# Replacements in a nanobody against a probable bacterial oxidoreductase

Target, a probable bacterial oxidoreductase: MPKTILITGATDGIGLLTAKTLAAEGHQVLLHGRSADKLEAAAAEVGGNPETYRADLSDLSAAASFAEEVRARHDRLDVMINNAGVLKAPQTRTEAGLDLRFVVNTLAPYVLTQELLPILAKDGRVVNLSSAAQAPVDLAALRGERSLGDMDAYAQSKLAITIWTQELARAHPEGPVFVAVNPGSLLASKMVKEGFGVAGNDLSIGADILTRAALSEEFAGASGRYFDNDSGRFAPPNGATSDPDHVAEVMAAIRALTDTAAGTAR

Starting nanobody, numbered sequentially: EVQLVESGGGLVQPGGSLRLSCAASGFTIRSYLMSWVRQAPGKGLEWIGRIFNEENISYNPSLQSLVTISRDNSKNTLYLQMNSLRAEDTATYYCARLDPPEFYFEYWGQGTTVTVSS

Predicted complex (target, then binder):
Amino acid sequence: MPKTILITGATDGIGLLTAKTLAAEGHQVLLHGRSADKLEAAAAEVGGNPETYRADLSDLSAAASFAEEVRARHDRLDVMINNAGVLKAPQTRTEAGLDLRFVVNTLAPYVLTQELLPILAKDGRVVNLSSAAQAPVDLAALRGERSLGDMDAYAQSKLAITIWTQELARAHPEGPVFVAVNPGSLLASKMVKEGFGVAGNDLSIGADILTRAALSEEFAGASGRYFDNDSGRFAPPNGATSDPDHVAEVMAAIRALTDTAAGTAR
Amino acid sequence: EVQLVESGGGLVQPGGSLRLSCAASGFTIRSYLMSWVRQAPGKGLEWIGRIFNEENISYNPSLQSLVTISRDNSKNTLYLQMNSLRAEDTATYYCARLDPPEFYFEYWGQGTTVTVSS
């Protein structure tokens, strides 16, 4: 059955390859990117004149408007893949004074997911890109009150999205599925599979796991869980996800930071 | 300059144990994803496992019962404990640093050779 599938960060890398794979299988793929030129090129590679959505996810108001645009065109969304992410950038503070890694990797996906939830099918799925790099969240850093180095900010942002993945799954037991995926150290997976020396990444490994998370029976019961593609199995995330005080503080901060964005969009 | 230097290899009897070390310089291992890989003679590389911190350790499922990855952040050193070694564990063992989202070995050492033989 053809599905309607939204992919953020779909203009290059794993996102683009996943989009091409899903479109080739007959699904309706909605492409998101921040660059108009790259989005046009990605649409051409995907073929079939896919819908495109341009939004800068460093701006939570833009994320909310993007979700509204999707709702305006679609009554039903089967799969949402929150693939867009950032580690390094020339500017790591947004205009709102927040850390770019938290905004793009954690908060914008949360805004998109909350705004799109009314059209997400109950048998549908939200696939969130997590990471092997996860660390407890510094609440002051999340609120923009403390600076972090690139790896610390990245790891904390990926734990934060893993936390809200499990908490939304808990809040929505009848669906959709909310699953966090570490697409893996693609080089490690490539080494195991192909037996190379040190080589560049193989995007097909990442696209394979995102496709499986989106569509396969393997993930039908995966709500609230974390998949580690390095080991090829569901696995425990960082232990802070089981600390109820930490989870509550992180969720409260995410809600406070994203409520302002939703209010601004009015 | 980022450097990784493996040590602790050598000849070991079947059933024996060995601990490998990886001394890192030019960066702080506490803040990076670190991996162990190996290459048996005439074979390709095989991923052993990776660590980001003590709560985020993952292993190749086929090796999980034989190996333990740990680190000592005060010495900036990564360890691989191997137990119940067999002839098929004969390999050159490498440590590496992985930088997400690039997800490839940007920095790795020269390796240390382990030979398991009677």

All structures and binding outcomes described here were computed predictions, not laboratory measurements.

## Asn56Ser + Tyr59Leu

With Asn56Ser + Tyr59Leu in CDR2, the modelled interface improved over the starting design. The smaller Ser56 stopped packing against target Gln134 and Asn238, but kept the hydrogen bond to Asn238 and added one to the Gln134 backbone. Position 59 stayed peripheral. The added bonding may have helped, although neither replacement was tested alone. This candidate became the reference, the basis for further replacements.

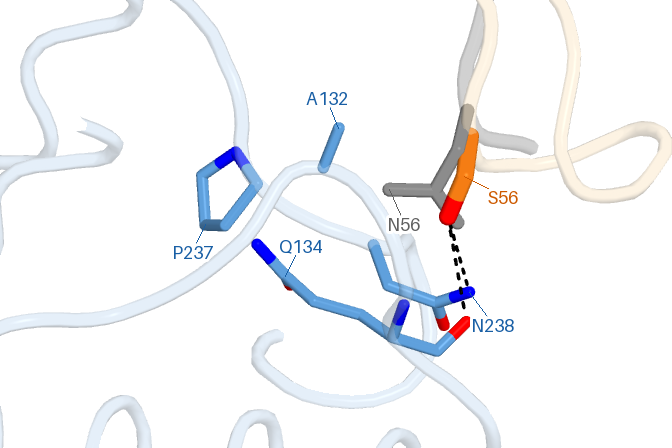
Asn56Ser near target Gln134 and Asn238, with the old side chain gray, the new one orange and target residues blue. Only one of the repeated predictions is pictured each time, with dashes for its possible hydrogen bonds; the text goes by what most predictions agree on, which may be fewer bonds.

## Leu33Val + Ser58Tyr + Glu102Trp

Predicted binding was much weaker with Leu33Val + Ser58Tyr + Glu102Trp, one replacement in each CDR. Position 33 moved from target Ala132 to Ala133, Tyr58 traded a hydrogen bond to target Asp228 for bonds to Ser231 and Arg233, and Trp102 reached target Ile14. The nanobody shifted, perhaps to accommodate the large rings, and its framework residues Leu45 and Trp47 lost target Met191. The reference was retained.

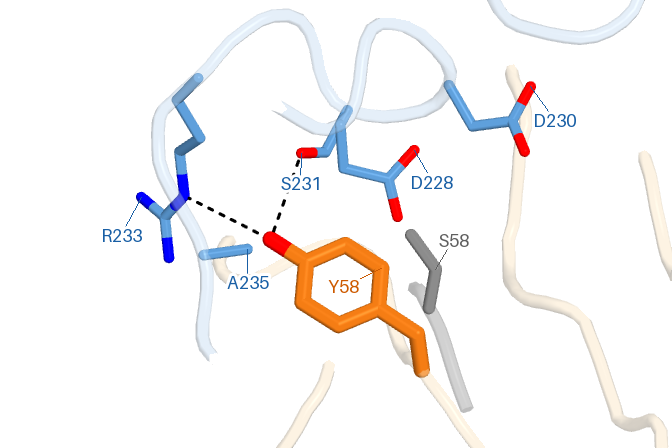
Ser58Tyr beside target Asp228, Ser231 and Arg233.

## Tyr32Asp + Leu98Glu

Tyr32Asp + Leu98Glu, in CDR1 and CDR3 respectively, made the modelled interface deteriorate sharply. Neither acid found a charged partner: Asp32 grazed target Met151, and Glu98 lost leucine's faint contact with target Ser185. The binder moved, breaking the salt bridge from its Arg30 to target Asp152. The candidate was discarded.

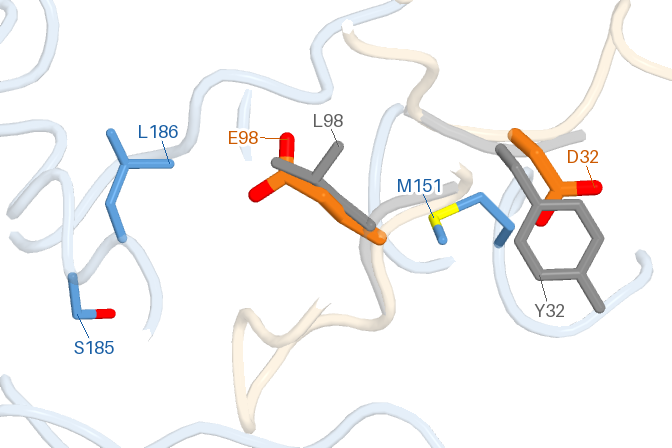
Tyr32Asp and Leu98Glu with target Met151, Ser185 and Leu186.

## Leu98Glu + Pro101Leu + Phe103His

The CDR3 combination Leu98Glu + Pro101Leu + Phe103His gave stronger predicted binding. Pro101 had made no lasting contact, whereas Leu101 nestled against target Gly85, Val86, Leu87 and Tyr154, a largely nonpolar patch suited to leucine. His103 exchanged phenylalanine's contact with target Ser185 for packing against Pro183 and a hydrogen bond to the Gly184 backbone. Position 98 remained marginal as the binder repositioned. The new contacts at 101 and 103 plausibly contributed, and all three replacements entered the reference.

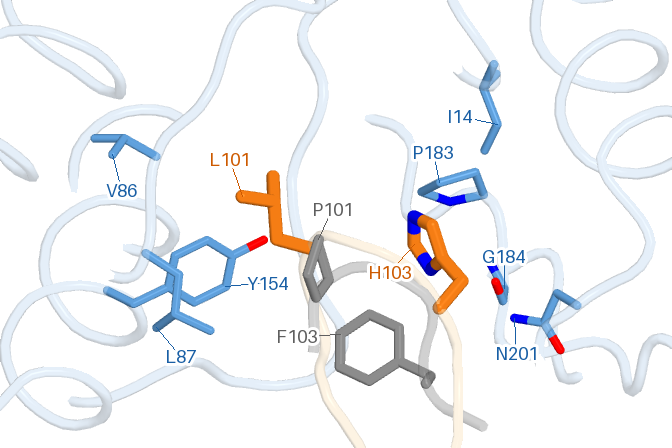
Pro101Leu and Phe103His among target Val86, Leu87, Tyr154, Pro183 and Gly184.

## Asn53Asp + Ser56Thr + Leu101Phe

The modelled interface deteriorated greatly with Asn53Asp + Ser56Thr + Leu101Phe. Both CDR2 positions lost their hydrogen bonds to the backbone of target Gln134, though Thr56 bonded to target Asn238. Phe101 met the same residues as leucine, so its bulk brought no new partner. Either the altered bonding or a poorer fit could have been responsible, and the reference stood.

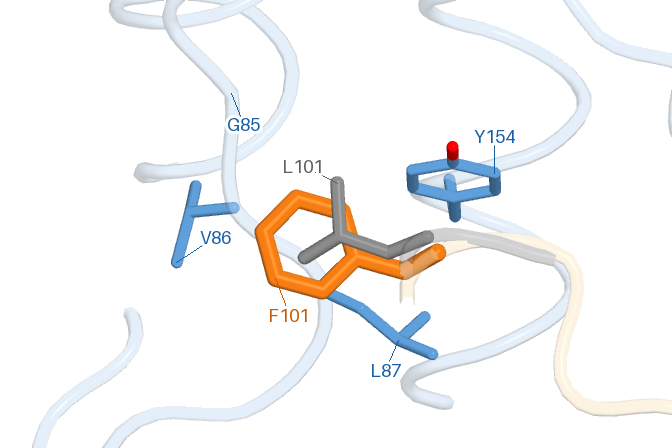
Leu101Phe against target Gly85, Val86, Leu87 and Tyr154.

## Ser31Asp + Pro100Val

Ser31Asp + Pro100Val weakened predicted binding and was set aside. Position 31 in CDR1 only brushed target Met151, before and after. In CDR3, Val100 kept proline's packing with target Leu87, Met151 and Tyr154, but not Ala133. Binder Tyr32 also lost target Met151, and binder Phe52 and Asn53 loosened their hold on target Gln134. The effects of the two replacements could not be separated.

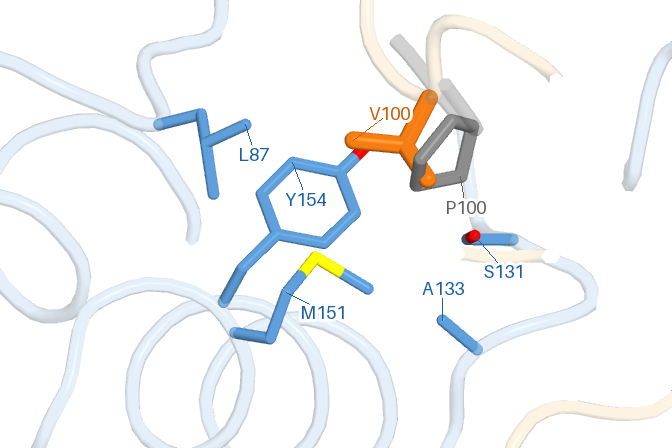
Pro100Val beside target Leu87, Ala133, Met151 and Tyr154.

## Leu59Tyr + Pro100Val

Under Leu59Tyr + Pro100Val, the modelled interface deteriorated. The restored Tyr59 scarcely reached target Ser231, and Val100 made the same contacts as in the preceding candidate. Elsewhere, binder Leu101 lost target Tyr154, and binder Glu55 lost its hydrogen bond to the backbone of target Gly239. These indirect losses may have mattered. The reference did not change.

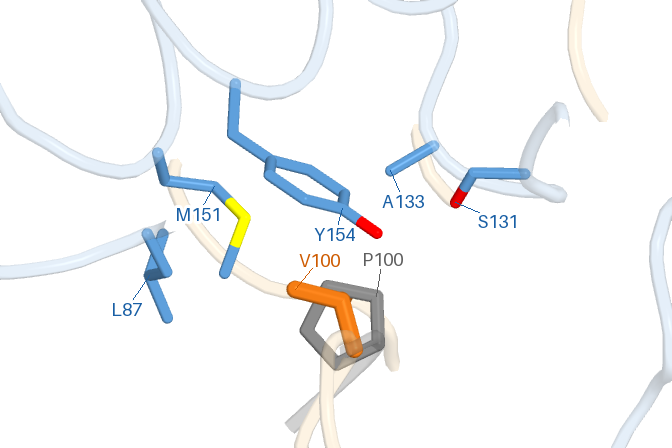
Pro100Val with target Leu87, Ser131, Ala133, Met151 and Tyr154.

## Tyr32Asp + Glu102Arg

Predicted binding was essentially unchanged by Tyr32Asp + Glu102Arg. The short Asp32 gave up most of tyrosine's contact with target Met151, while position 102, previously unengaged, formed a hydrogen bond through its backbone to target Asn201. Loss and gain may have balanced, and the reference was kept.

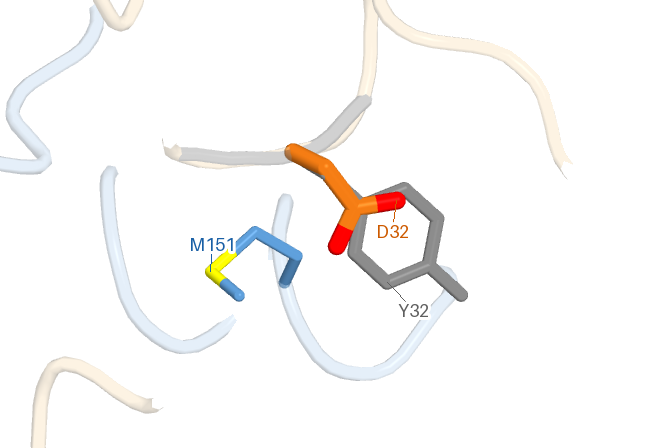
Tyr32Asp next to target Met151.

## Phe52Met + Asp99Tyr + Leu101Val

Phe52Met + Asp99Tyr + Leu101Val left predicted binding far weaker. The Phe52 ring in CDR2 had spanned target Ala133, Gln134, Met151 and Ala155, but methionine held only Ala133. The shorter Val101 no longer reached target Gly85. Tyr99 added packing against target Leu87 and Lys88, where aspartate had hardly made contact, but this apparently did not compensate. None of these replacements was kept.

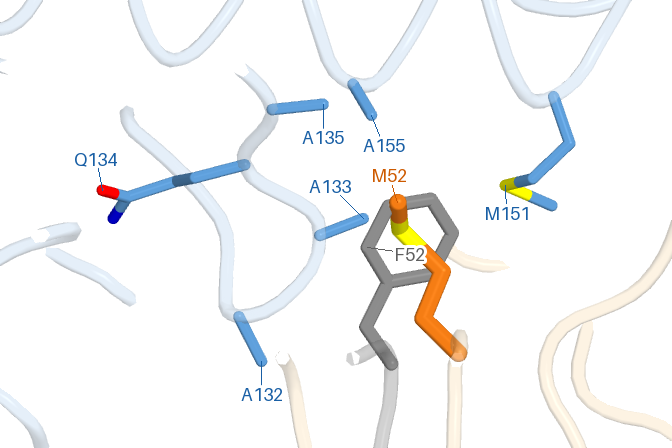
Phe52Met near target Ala133, Gln134, Met151 and Ala155.

## Asp99Tyr + Glu106Asp

With Asp99Tyr + Glu106Asp in CDR3, the modelled interface deteriorated. Tyr99 again lay against target Leu87 and Lys88, but Asp106, one methylene shorter than glutamate, lost the salt bridge to that lysine. Both replacements withdrew negative charge from its vicinity, a possible cause of the decline. The reference remained in place.

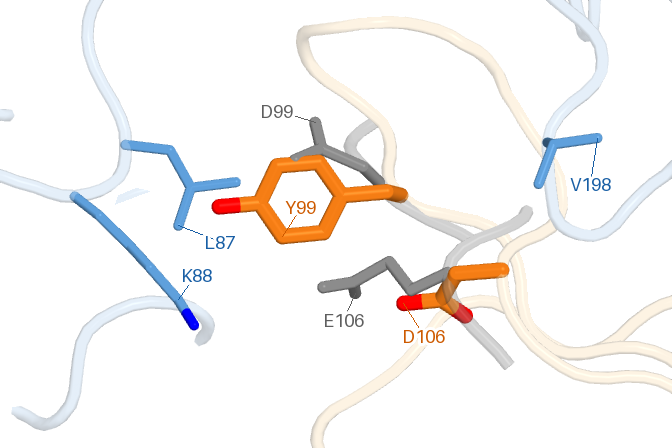
Asp99Tyr and Glu106Asp near target Leu87 and Lys88.

## His103Tyr + Glu106Asp

Weaker predicted binding followed His103Tyr + Glu106Asp. Tyr103 packed more widely, against target Ile14, Pro183, Ser185 and Leu186, but lacked histidine's hydrogen bond to the Gly184 backbone. Asp106 again failed to reach target Lys88, and the binder shifted. Broader packing seemingly could not replace these polar interactions, and the candidate was dropped.

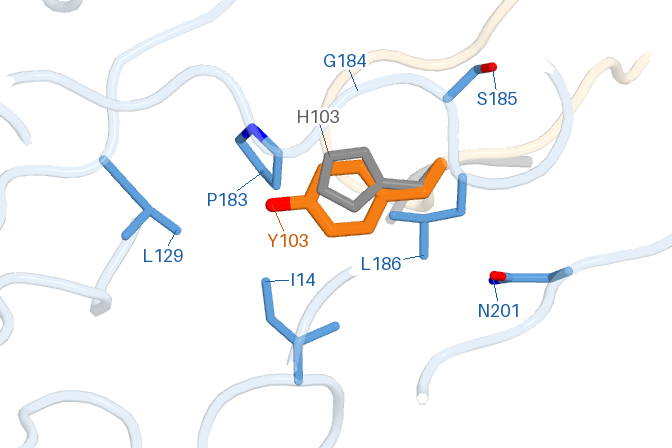
His103Tyr among target Ile14, Pro183, Gly184, Ser185 and Leu186.

## Ser58Ala + Pro100Val

The modelled interface improved with Ser58Ala + Pro100Val, and both replacements joined the reference. Ala58 lost serine's hydrogen bond to target Asp228 but still rested against Asp230. Binder Arg50 gained a salt bridge to Asp228, and binder Ser56 bonded to the backbone of target Ala132. Val100 behaved as it had in two candidates with weaker predicted binding. Removing the hydroxyl at 58 may therefore have freed Asp228 for the arginine, although Ser58Ala was never examined alone.

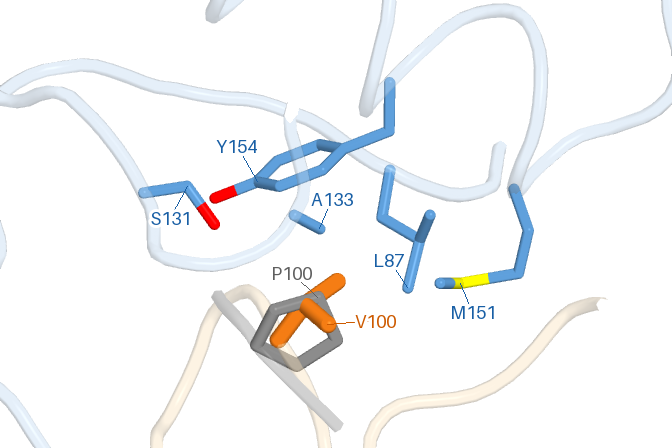
Pro100Val facing target Leu87, Met151 and Tyr154.

## Tyr32Phe + Arg50Lys + Asn53Asp

Tyr32Phe + Arg50Lys + Asn53Asp produced weaker predicted binding and was not adopted. Contacts at 32 and 53 were unchanged. Lys50 kept the salt bridge to target Asp230 and bonded to Ser185, but lost target Asp228 and Ala132. Arginine's broad guanidinium group probably spanned the two acids better than lysine's amine, though the new charge at 53 might also have contributed.

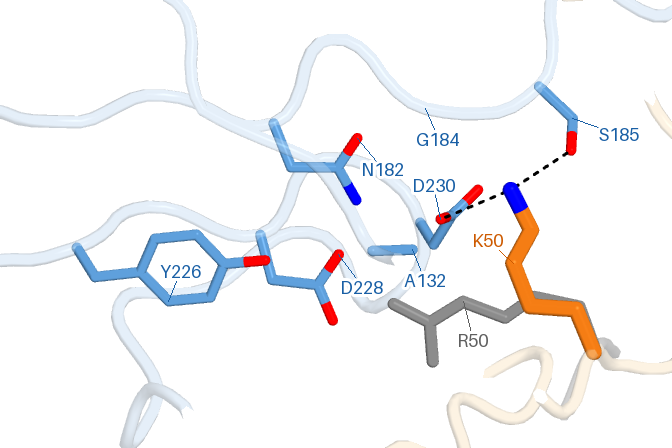
Arg50Lys with target Ala132, Ser185, Asp228 and Asp230.

## Val100Pro + Leu101Pro + His103Phe

After Val100Pro + Leu101Pro + His103Phe, the modelled interface deteriorated severely. Pro100 lost target Leu87 and its backbone hydrogen bond to target Tyr154, Pro101 lost target Gly85 and Val86, and Phe103 could not bond to target Gly184. The binder also shifted. Because Pro100 had made both lost contacts in an earlier reference, the likelier causes were its neighbours or the stiffness of consecutive prolines. The reference was retained.

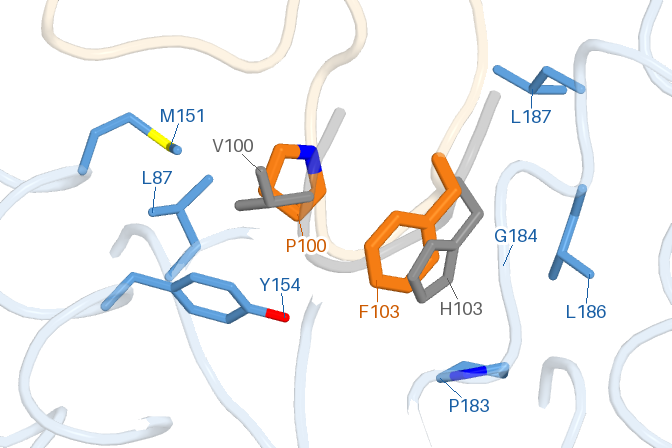
Val100Pro and His103Phe with target Leu87, Tyr154, Gly184 and Leu186.

## Asn56Ser + Ser58Ala + Tyr59Leu + Leu98Glu + Pro100Val + Pro101Leu + Phe103His

The best design carried these seven replacements, with a confidently modelled interface and much stronger predicted binding than the starting nanobody.

Final sequence: EVQLVESGGGLVQPGGSLRLSCAASGFTIRSYLMSWVRQAPGKGLEWIGRIFNEESIALNPSLQSLVTISRDNSKNTLYLQMNSLRAEDTATYYCAREDVLEHYFEYWGQGTTVTVSS

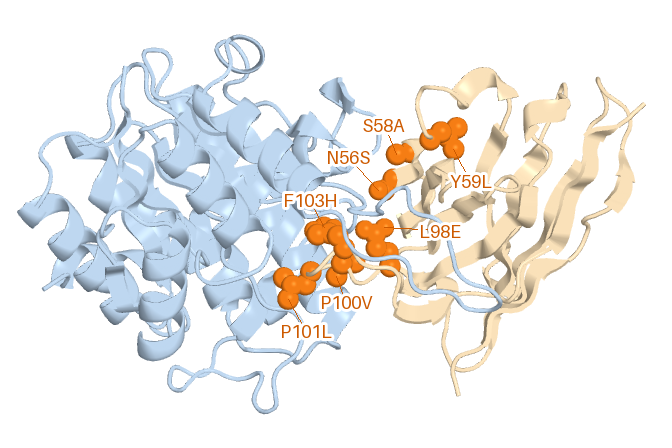
The final complex, with the target pale blue, the binder pale orange and side chains that differ from the start as orange spheres.

In the binder's CDR3, the predictions favored nonpolar side chains against target Gly85 to Leu87, Met151 and Tyr154: leucine at 101 and, depending on context, valine or proline at 100. They also favored histidine at 103, able to bond to the backbone of target Gly184, and the longer glutamate over aspartate at 106.

In CDR2, they favored arginine at 50 spanning target Asp228 and Asp230, a small residue at 58, an aromatic ring at 52 against target Ala133 and Ala155, and a small hydrogen-bonding residue at 56. Hydrophobic binder residues Val37, Leu45, Phe105 and Trp108 completed the interface around target Leu187.

Because replacements always came in groups, the cautions remained inferences: the predictions disfavored bulk at 58, aspartate at 53, tyrosine at 99, proline at 101, and rings at 103 that gave up the bond to the target's backbone.